Fitting a helical minibinder to a ferroxidase

How does a helix hold on to a surface made mostly of strands and loops? This site on a ferroxidase from Panagrolaimus mixes greasy side chains with small polar ones, exposed backbone and positive charge. A binder has to cover the nonpolar parts without depriving the polar groups of partners. All the structures and outcomes that follow are a model's predictions, with no experiment behind them.

The target sequence: MLASLRPMCSQWSLFLKRSSCQITTFNQNDYERVAEDTLEHLYDYLDQLPEQVDVEPEYDCSYAMGVFTAKISNKVGTYVINKQSPNRQIWLSSPYSGPKRYDFIDKKWIYSHDNVSMHSLLQKEFEKIFGNDKIRIIQLEKDLAKRV

The starting binder, of 67 residues: DSIEDVMREFEELMEMIENGEDPDDAMEEFDRLFDRYERIWEKIKDPTTRRRITYPFIRLMMMHIRD

Predicted starting complex, target first:
Amino acid sequence: MLASLRPMCSQWSLFLKRSSCQITTFNQNDYERVAEDTLEHLYDYLDQLPEQVDVEPEYDCSYAMGVFTAKISNKVGTYVINKQSPNRQIWLSSPYSGPKRYDFIDKKWIYSHDNVSMHSLLQKEFEKIFGNDKIRIIQLEKDLAKRV
Amino acid sequence: DSIEDVMREFEELMEMIENGEDPDDAMEEFDRLFDRYERIWEKIKDPTTRRRITYPFIRLMMMHIRD
């Protein structure tokens, strides 16, 4: 008889745990750690990209004070990606796709309007720019997901 | 909704932030202006015009980080 009461309580406990994970598991400290990790690894990869693909002489990346920039070429232009700490977001300006705002959802930086991740968008655009399949920006997303 | 109106409102918002206005109100204004900017961006196909209208927005992004 006691066993029949416990299963119902267990169902409510599982429901509350799921709701709590969706609402309270990503605080400001988590944001700061994950956002910094994201931009640092993106910088490290893209700064070394000329070792793997041919780039124009003006190719240049920088990361400082929460702002990542990547000048691709005079023709393509510049990517800017920055932390927006008050909103717990990352903001992107892409020369091809324009402005995007990303939320960290299910271990990915997601644009809510189309559910496409920042890394997926950058992967596609860099493949278009450099005309090859050597771009591994999406691997950075997979690696980030293992660390969070 | 015109690009000039959105750019003017971004410039006004930058001035509010420099004057130490309430960050919560400023972020709500950023979100609203960002949505309008995204819609206008999709309508503009000329690459030169797109680059011109992006510059003030990038400045606003960079100012927000420093605060």
């Amino acid at each position: 008889m006691l066993a029949s009461l416990r299963p119902m309580c267990s169902q409510w406990s599982l429901f509350l745990k799921r709701s709590s994970c969706q609402i309270t598991t990503f605080n400001q400290n988590d944001y700061e750690r994950v956002a910094e990790d994201t931009l640092e690894h993106l910088y490290d990869y893209l700064d070394q990209l000329p070792e793997q693909v041919d780039v124009e002489p003006e190719y240049d990346c920088s990361y400082a004070m929460g702002v990542f920039t990547a000048k691709i070429s005079n023709k393509v232009g510049t990517y800017v990606i920055n932390k927006q700490s008050p909103n717990r977001q990352i903001w992107l300006s892409s020369p091809y796709s324009g402005p995007k705002r990303y939320d960290f959802i299910d271990k990915k930086w997601i644009y809510s309007h189309d559910n496409v991740s920042m890394h997926s968008l950058l992967q596609k655009e860099f493949e278009k720019i450099f005309g090859n399949d050597k771009i591994r920006i999406i691997q950075l997303e997979k690696d980030l997901a293992k660390r969070v | 909704d015109s690009i000039e109106d959105v750019m003017r409102e971004f410039e006004e918002l930058m001035e509010m932030i420099e004057n130490g206005e309430d960050p919560d109100d400023a972020m709500e204004e950023f979100d609203r202006l960002f949505d309008r900017y995204e819609r206008i961006w999709e309508k503009i196909k000329d690459p030169t015009t797109r680059r011109r209208i992006t510059y003030p927005f990038i400045r606003l992004m960079m100012m927000h980080i420093r605060d």

The binder presents two helices. Helix 2 lies along the target's W91 and its stretch from S97 to R101, while helix 3 crosses the strands bearing the target's V67, V80, N82 and S93. Each step mutates the best design so far, the incumbent, and is compared with it. Every mutation is in the binder.

What happens when helix 3 receives T54H and H64I together? Predicted binding is greatly improved, and this design becomes the incumbent. T54 only grazes the target's S93, whereas H54 hydrogen-bonds to that serine and to the T78 backbone, and lies against S93, S94 and P95. I64 gives up the histidine's contact with the target's Q84. The binder also resettles: I58 reaches the target's T78, while M27 leaves N87, F57 leaves W91, and M61 loses its backbone hydrogen bond to N82. A longer side chain with a polar ring plausibly suits the patch facing position 54, but neither mutation is tested alone.

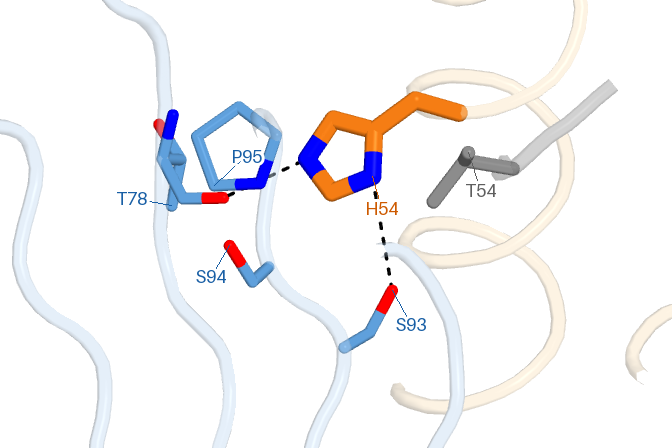
T54H beside the target's T78, S93, S94 and P95, with the old side chain gray, the new one orange and target residues blue. In every panel, a dashed line is a polar contact in that particular model; the text goes by what most predictions agree on, which may be fewer bonds.

How does F57S, one turn along helix 3, fare? Predicted affinity falls steeply. F57 rests against the target's S93, and with serine in its place the model cannot dock the binder with confidence. The ring may fill space that a small polar group leaves empty.

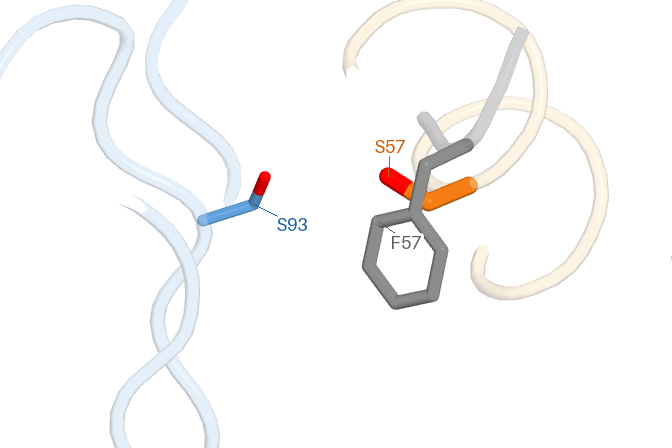
F57S and the target's S93.

What about D31T in helix 2 combined with R51Q in helix 3? Predicted binding is essentially unchanged, and the incumbent stays. Position 31 trades a salt bridge to the target's R101 for contact with W91. Q51 keeps the arginine's hydrogen bond to the backbone of the target's K75. Neither charge seems essential, although the effects could be cancelling.

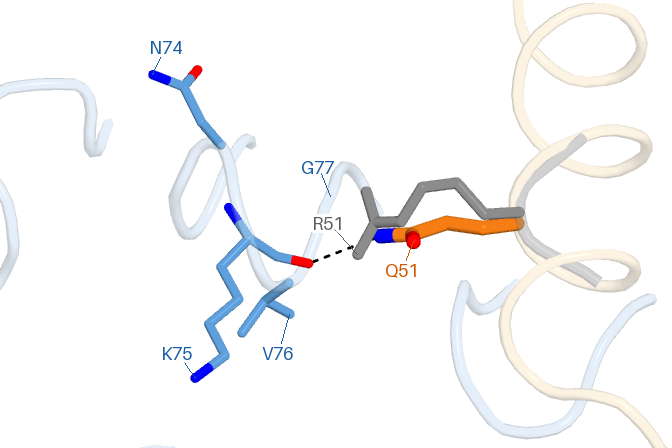
R51Q near the target's N74, K75, V76 and G77.

What does E38L do in helix 2? It is predicted to diminish binding severely. E38 lies against the target's P99 and hydrogen-bonds to Y111, and the leucine variant yields no reliable complex. Leucine could cover a proline but cannot accept a hydrogen bond, which may be the trouble.

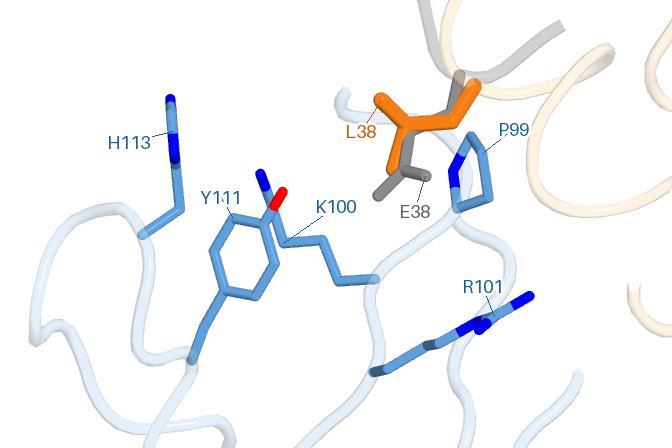
E38L with the target's P99, R101 and Y111.

And F34M, on the same helix? The calculation strongly disfavors it. F34 nestles among the target's W91, P99, K100 and R101, but with methionine the binder's placement becomes uncertain. Being hydrophobic is apparently not enough here, perhaps because a flexible chain cannot match the broad face of a ring.

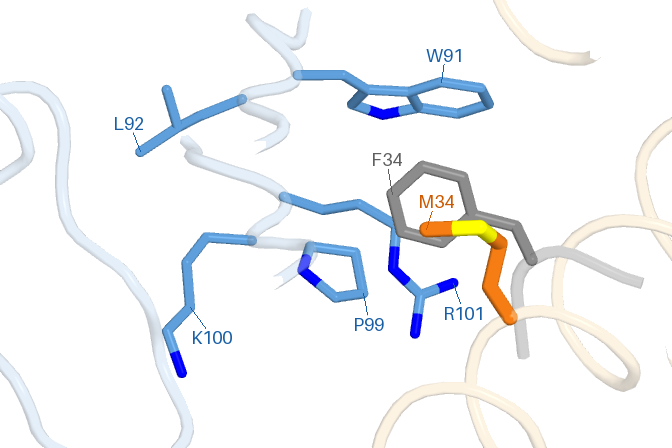
F34M among the target's W91, P99, K100 and R101.

Where does Y55W in helix 3 lead? Predicted binding is much reduced. Y55 just brushes the target's G77 and T78, and W55 finds no lasting partner. The binder moves, so that M61 gains the target's W91 while H54 loses S94, its close fit against S93 and its hydrogen bond to the T78 backbone. Extra bulk at this edge may unseat the neighboring histidine.

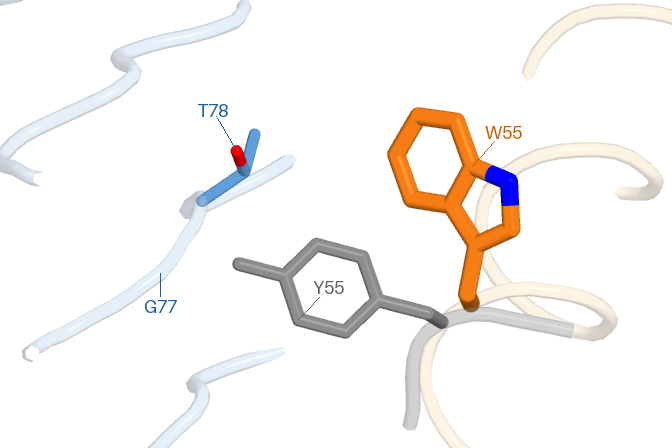
Y55W beside the target's G77 and T78.

Suppose each helix takes a histidine, through F34H and I58H? Predicted affinity drops sharply, and no trustworthy arrangement emerges. The pair replaces the phenylalanine beside the target's W91 and P99 and the isoleucine that covers its T78 and V80. Polar rings may be costly to bury in these places, though we cannot say which matters more.

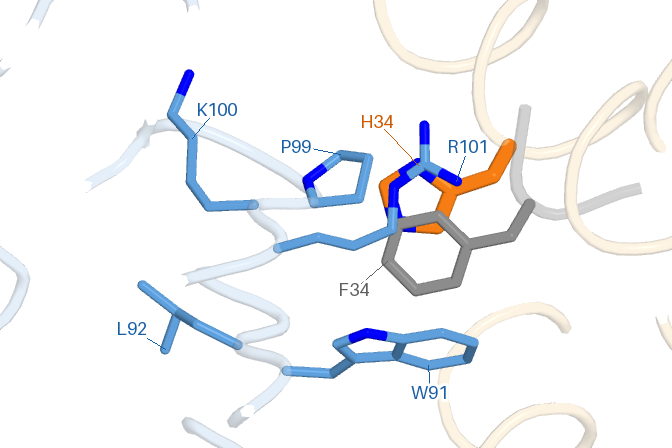
F34H with the target's W91, P99, K100 and R101.

What follows from D31P with F34A? This pair is heavily disfavored by the calculation, which again settles on no dependable complex. The salt bridge from D31 to the target's R101 is no longer possible, and the F34 ring is cut back to a methyl group. Proline also tends to disrupt helices, so either mutation could be responsible.

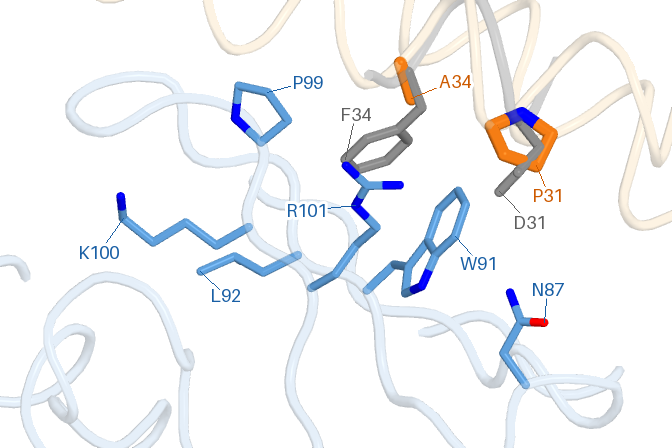
F34A and D31P near the target's N87, W91, P99 and R101.

What if the acid at position 38 is shortened by E38D? Predicted binding is reduced. D38 still touches the target's P99 and hydrogen-bonds to Y111, so the contacts offer no explanation. Taken with the leucine result, this suggests that the position needs both glutamate's carboxylate and its reach.

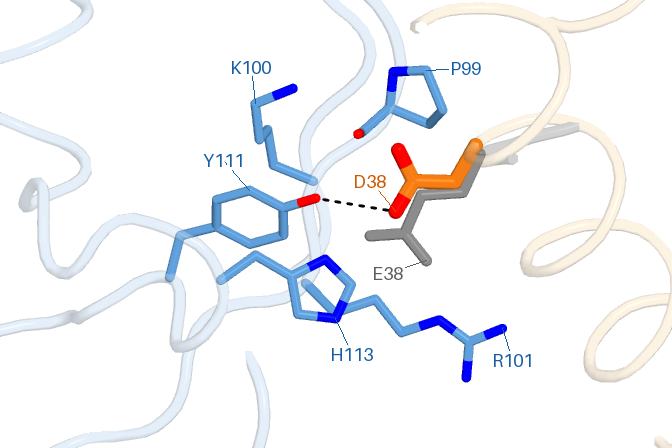
E38D with the target's P99, R101 and Y111.

How do F34L and M61N behave together? They are predicted to diminish binding. L34 keeps only the target's R101, letting go of W91, P99 and K100. In helix 3, N61 exchanges methionine's contact with the target's V80 for a hydrogen bond to N82. Elsewhere, W41 gains a hydrogen bond to the target's Y96 backbone, but H54 loses its bond to S93 and I58 leaves T78. The new polar links seem not to repay the lost nonpolar cover.

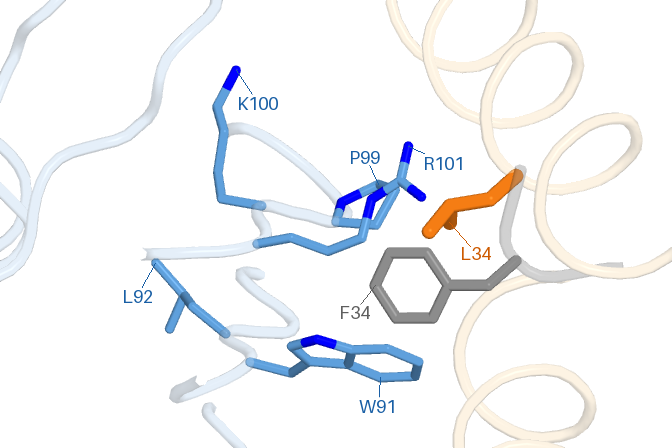
F34L among the target's W91, P99, K100 and R101.

What comes of I65A, near the end of helix 3? Predicted affinity rises, and this becomes the incumbent. Alanine still touches the target's V67 but no longer N82, and M62 slips off V67. Meanwhile M61 regains its backbone hydrogen bond to the target's N82 and settles against N82 and W91. The smaller side chain may let the helix sit closer to the strands.

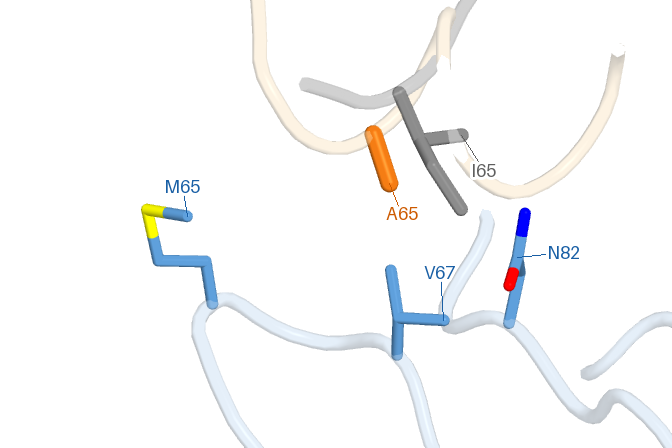
I65A with the target's M65, V67 and N82.

How does that neighborhood respond to M61W? Predicted binding is reduced by a wide margin. M61 now spans the target's V80, N82, W91, L92 and S93. Tryptophan keeps most of these and hydrogen-bonds to N82, but abandons V80. Farther off, the binder's E38 loses a salt bridge to R101, R51 its bond to the K75 backbone, and I58 its contact with T78. The rigid indole may be too large to fit without disturbing both helices.

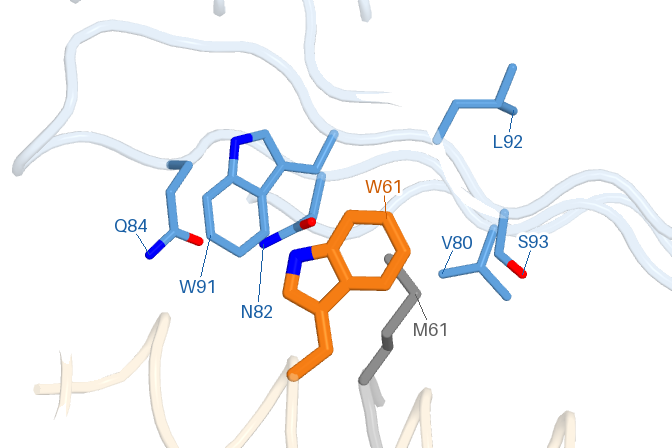
M61W among the target's V80, N82, W91, L92 and S93.

What does position 57 make of F57L? Predicted affinity falls a long way. Leucine still meets the target's S93, yet the binder's E38 leaves P99, and R51 and H54 lose their hydrogen bonds to the backbone of the target's K75 and T78. Since serine also fares badly, the phenyl ring may help position the whole binder.

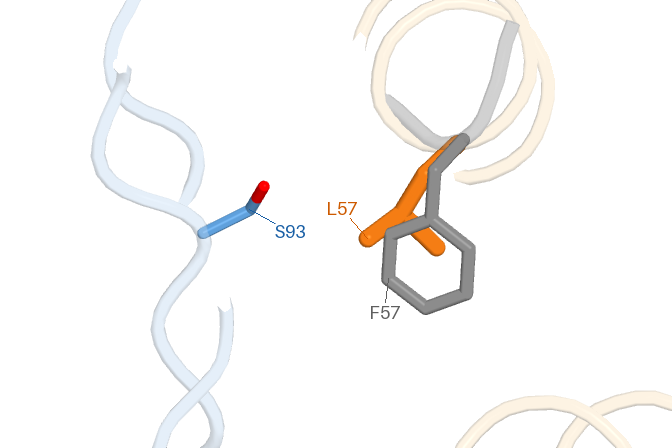
F57L and the target's S93.

What is the effect of F34Y with M62E? The pair is predicted to diminish binding greatly. Y34 retains the target's W91, P99 and R101, drops K100, and adds a hydrogen bond to the L92 backbone. In helix 3, M62 covers the target's T69 and V80, whereas E62 holds on to nothing. Putting a charge by that valine could be the cost, but the tyrosine cannot be cleared.

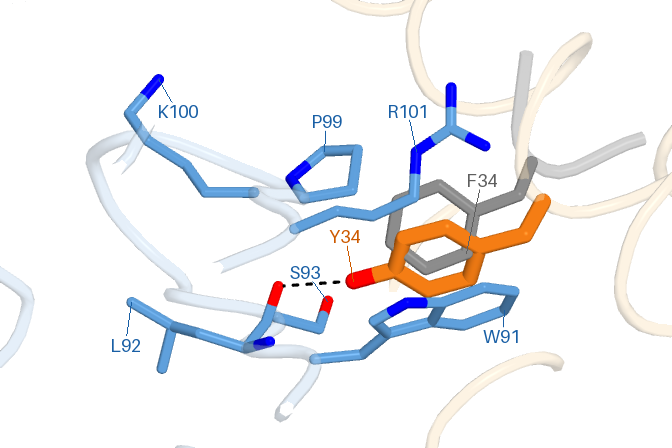
F34Y with the target's W91, L92, P99 and R101.

And if position 61 shrinks, with M61A? The calculation strongly disfavors it. Of methionine's broad footprint, only a faint touch on the target's N82 remains. The binder's Y37 gains a hydrogen bond to S93, but R51 loses the K75 backbone and H54 loses S94. Set beside tryptophan and asparagine, alanine suggests that this spot prefers a long, pliable, nonpolar chain.

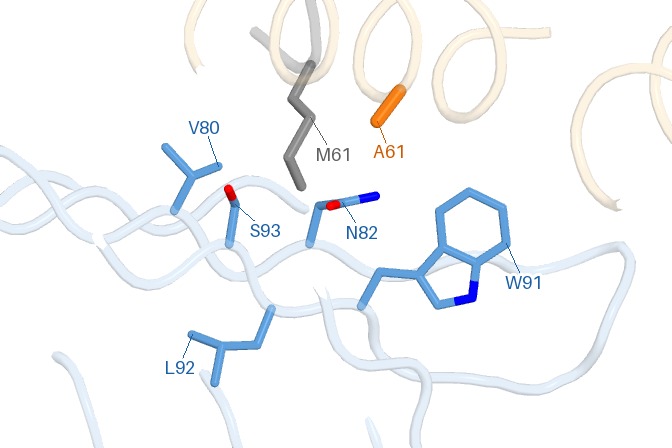
M61A among the target's V80, N82, W91, L92 and S93.

What does D67Q do at the binder's C-terminal tip? Predicted binding is improved, and the design becomes the incumbent. Neither side chain makes a persistent contact with the target, so the contacts do not explain the gain. Removing a negative charge near the helix end might help, but that is conjecture.

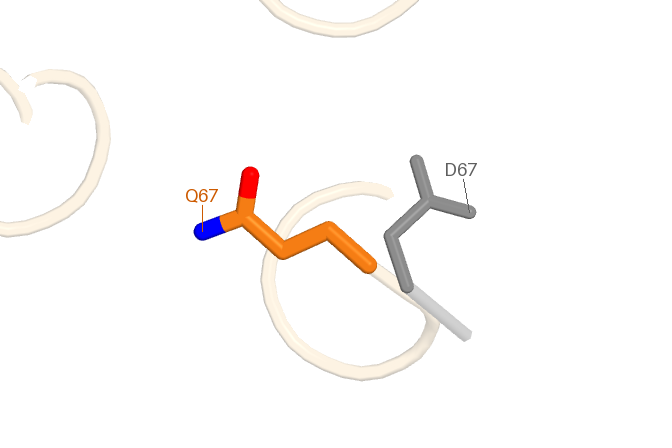
D67Q, with no target residue close enough to be drawn.

The best design overall carries T54H, H64I, I65A and D67Q. Its predicted binding is far better than that of the starting design, and its interface is modelled with confidence.

Its sequence: DSIEDVMREFEELMEMIENGEDPDDAMEEFDRLFDRYERIWEKIKDPTTRRRIHYPFIRLMMMIARQ

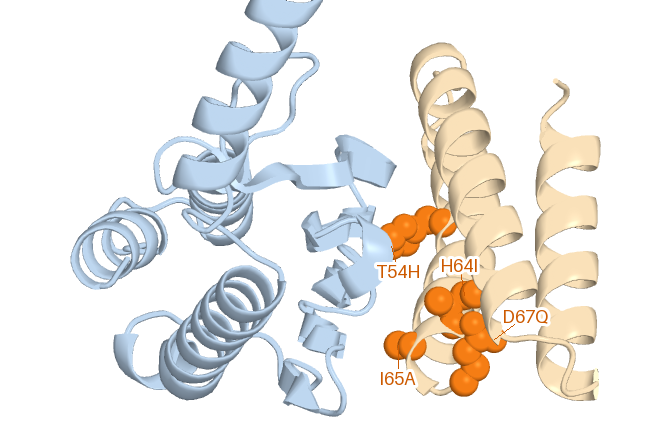
The final complex, with the target pale blue, the binder pale orange and the side chains that differ from the start as orange spheres.

So what does this target want? On helix 2, the predictions favor phenylalanine at 34, amid the target's W91, P99, K100 and R101, and a full-length glutamate at 38, reaching Y111 and R101. The binder's F30, D35, Y37 and W41 also line this face but are never varied.

On helix 3, they favor an aromatic ring at 57, methionine at 61 across the target's V80, N82 and W91, and a small residue at 65 by V67. Histidine at 54, bonding to the target's T78 and S93, and nonpolar residues at 58 and 62 also look suitable, though that evidence comes from paired mutations. The charges at 31 and 51 appear negotiable, and glutamine is preferred to aspartate at 67.

The predictions argue against tryptophan at 55 or 61, against trimming 38, 57 or 61, and against giving up nonpolar cover merely to add a hydrogen bond.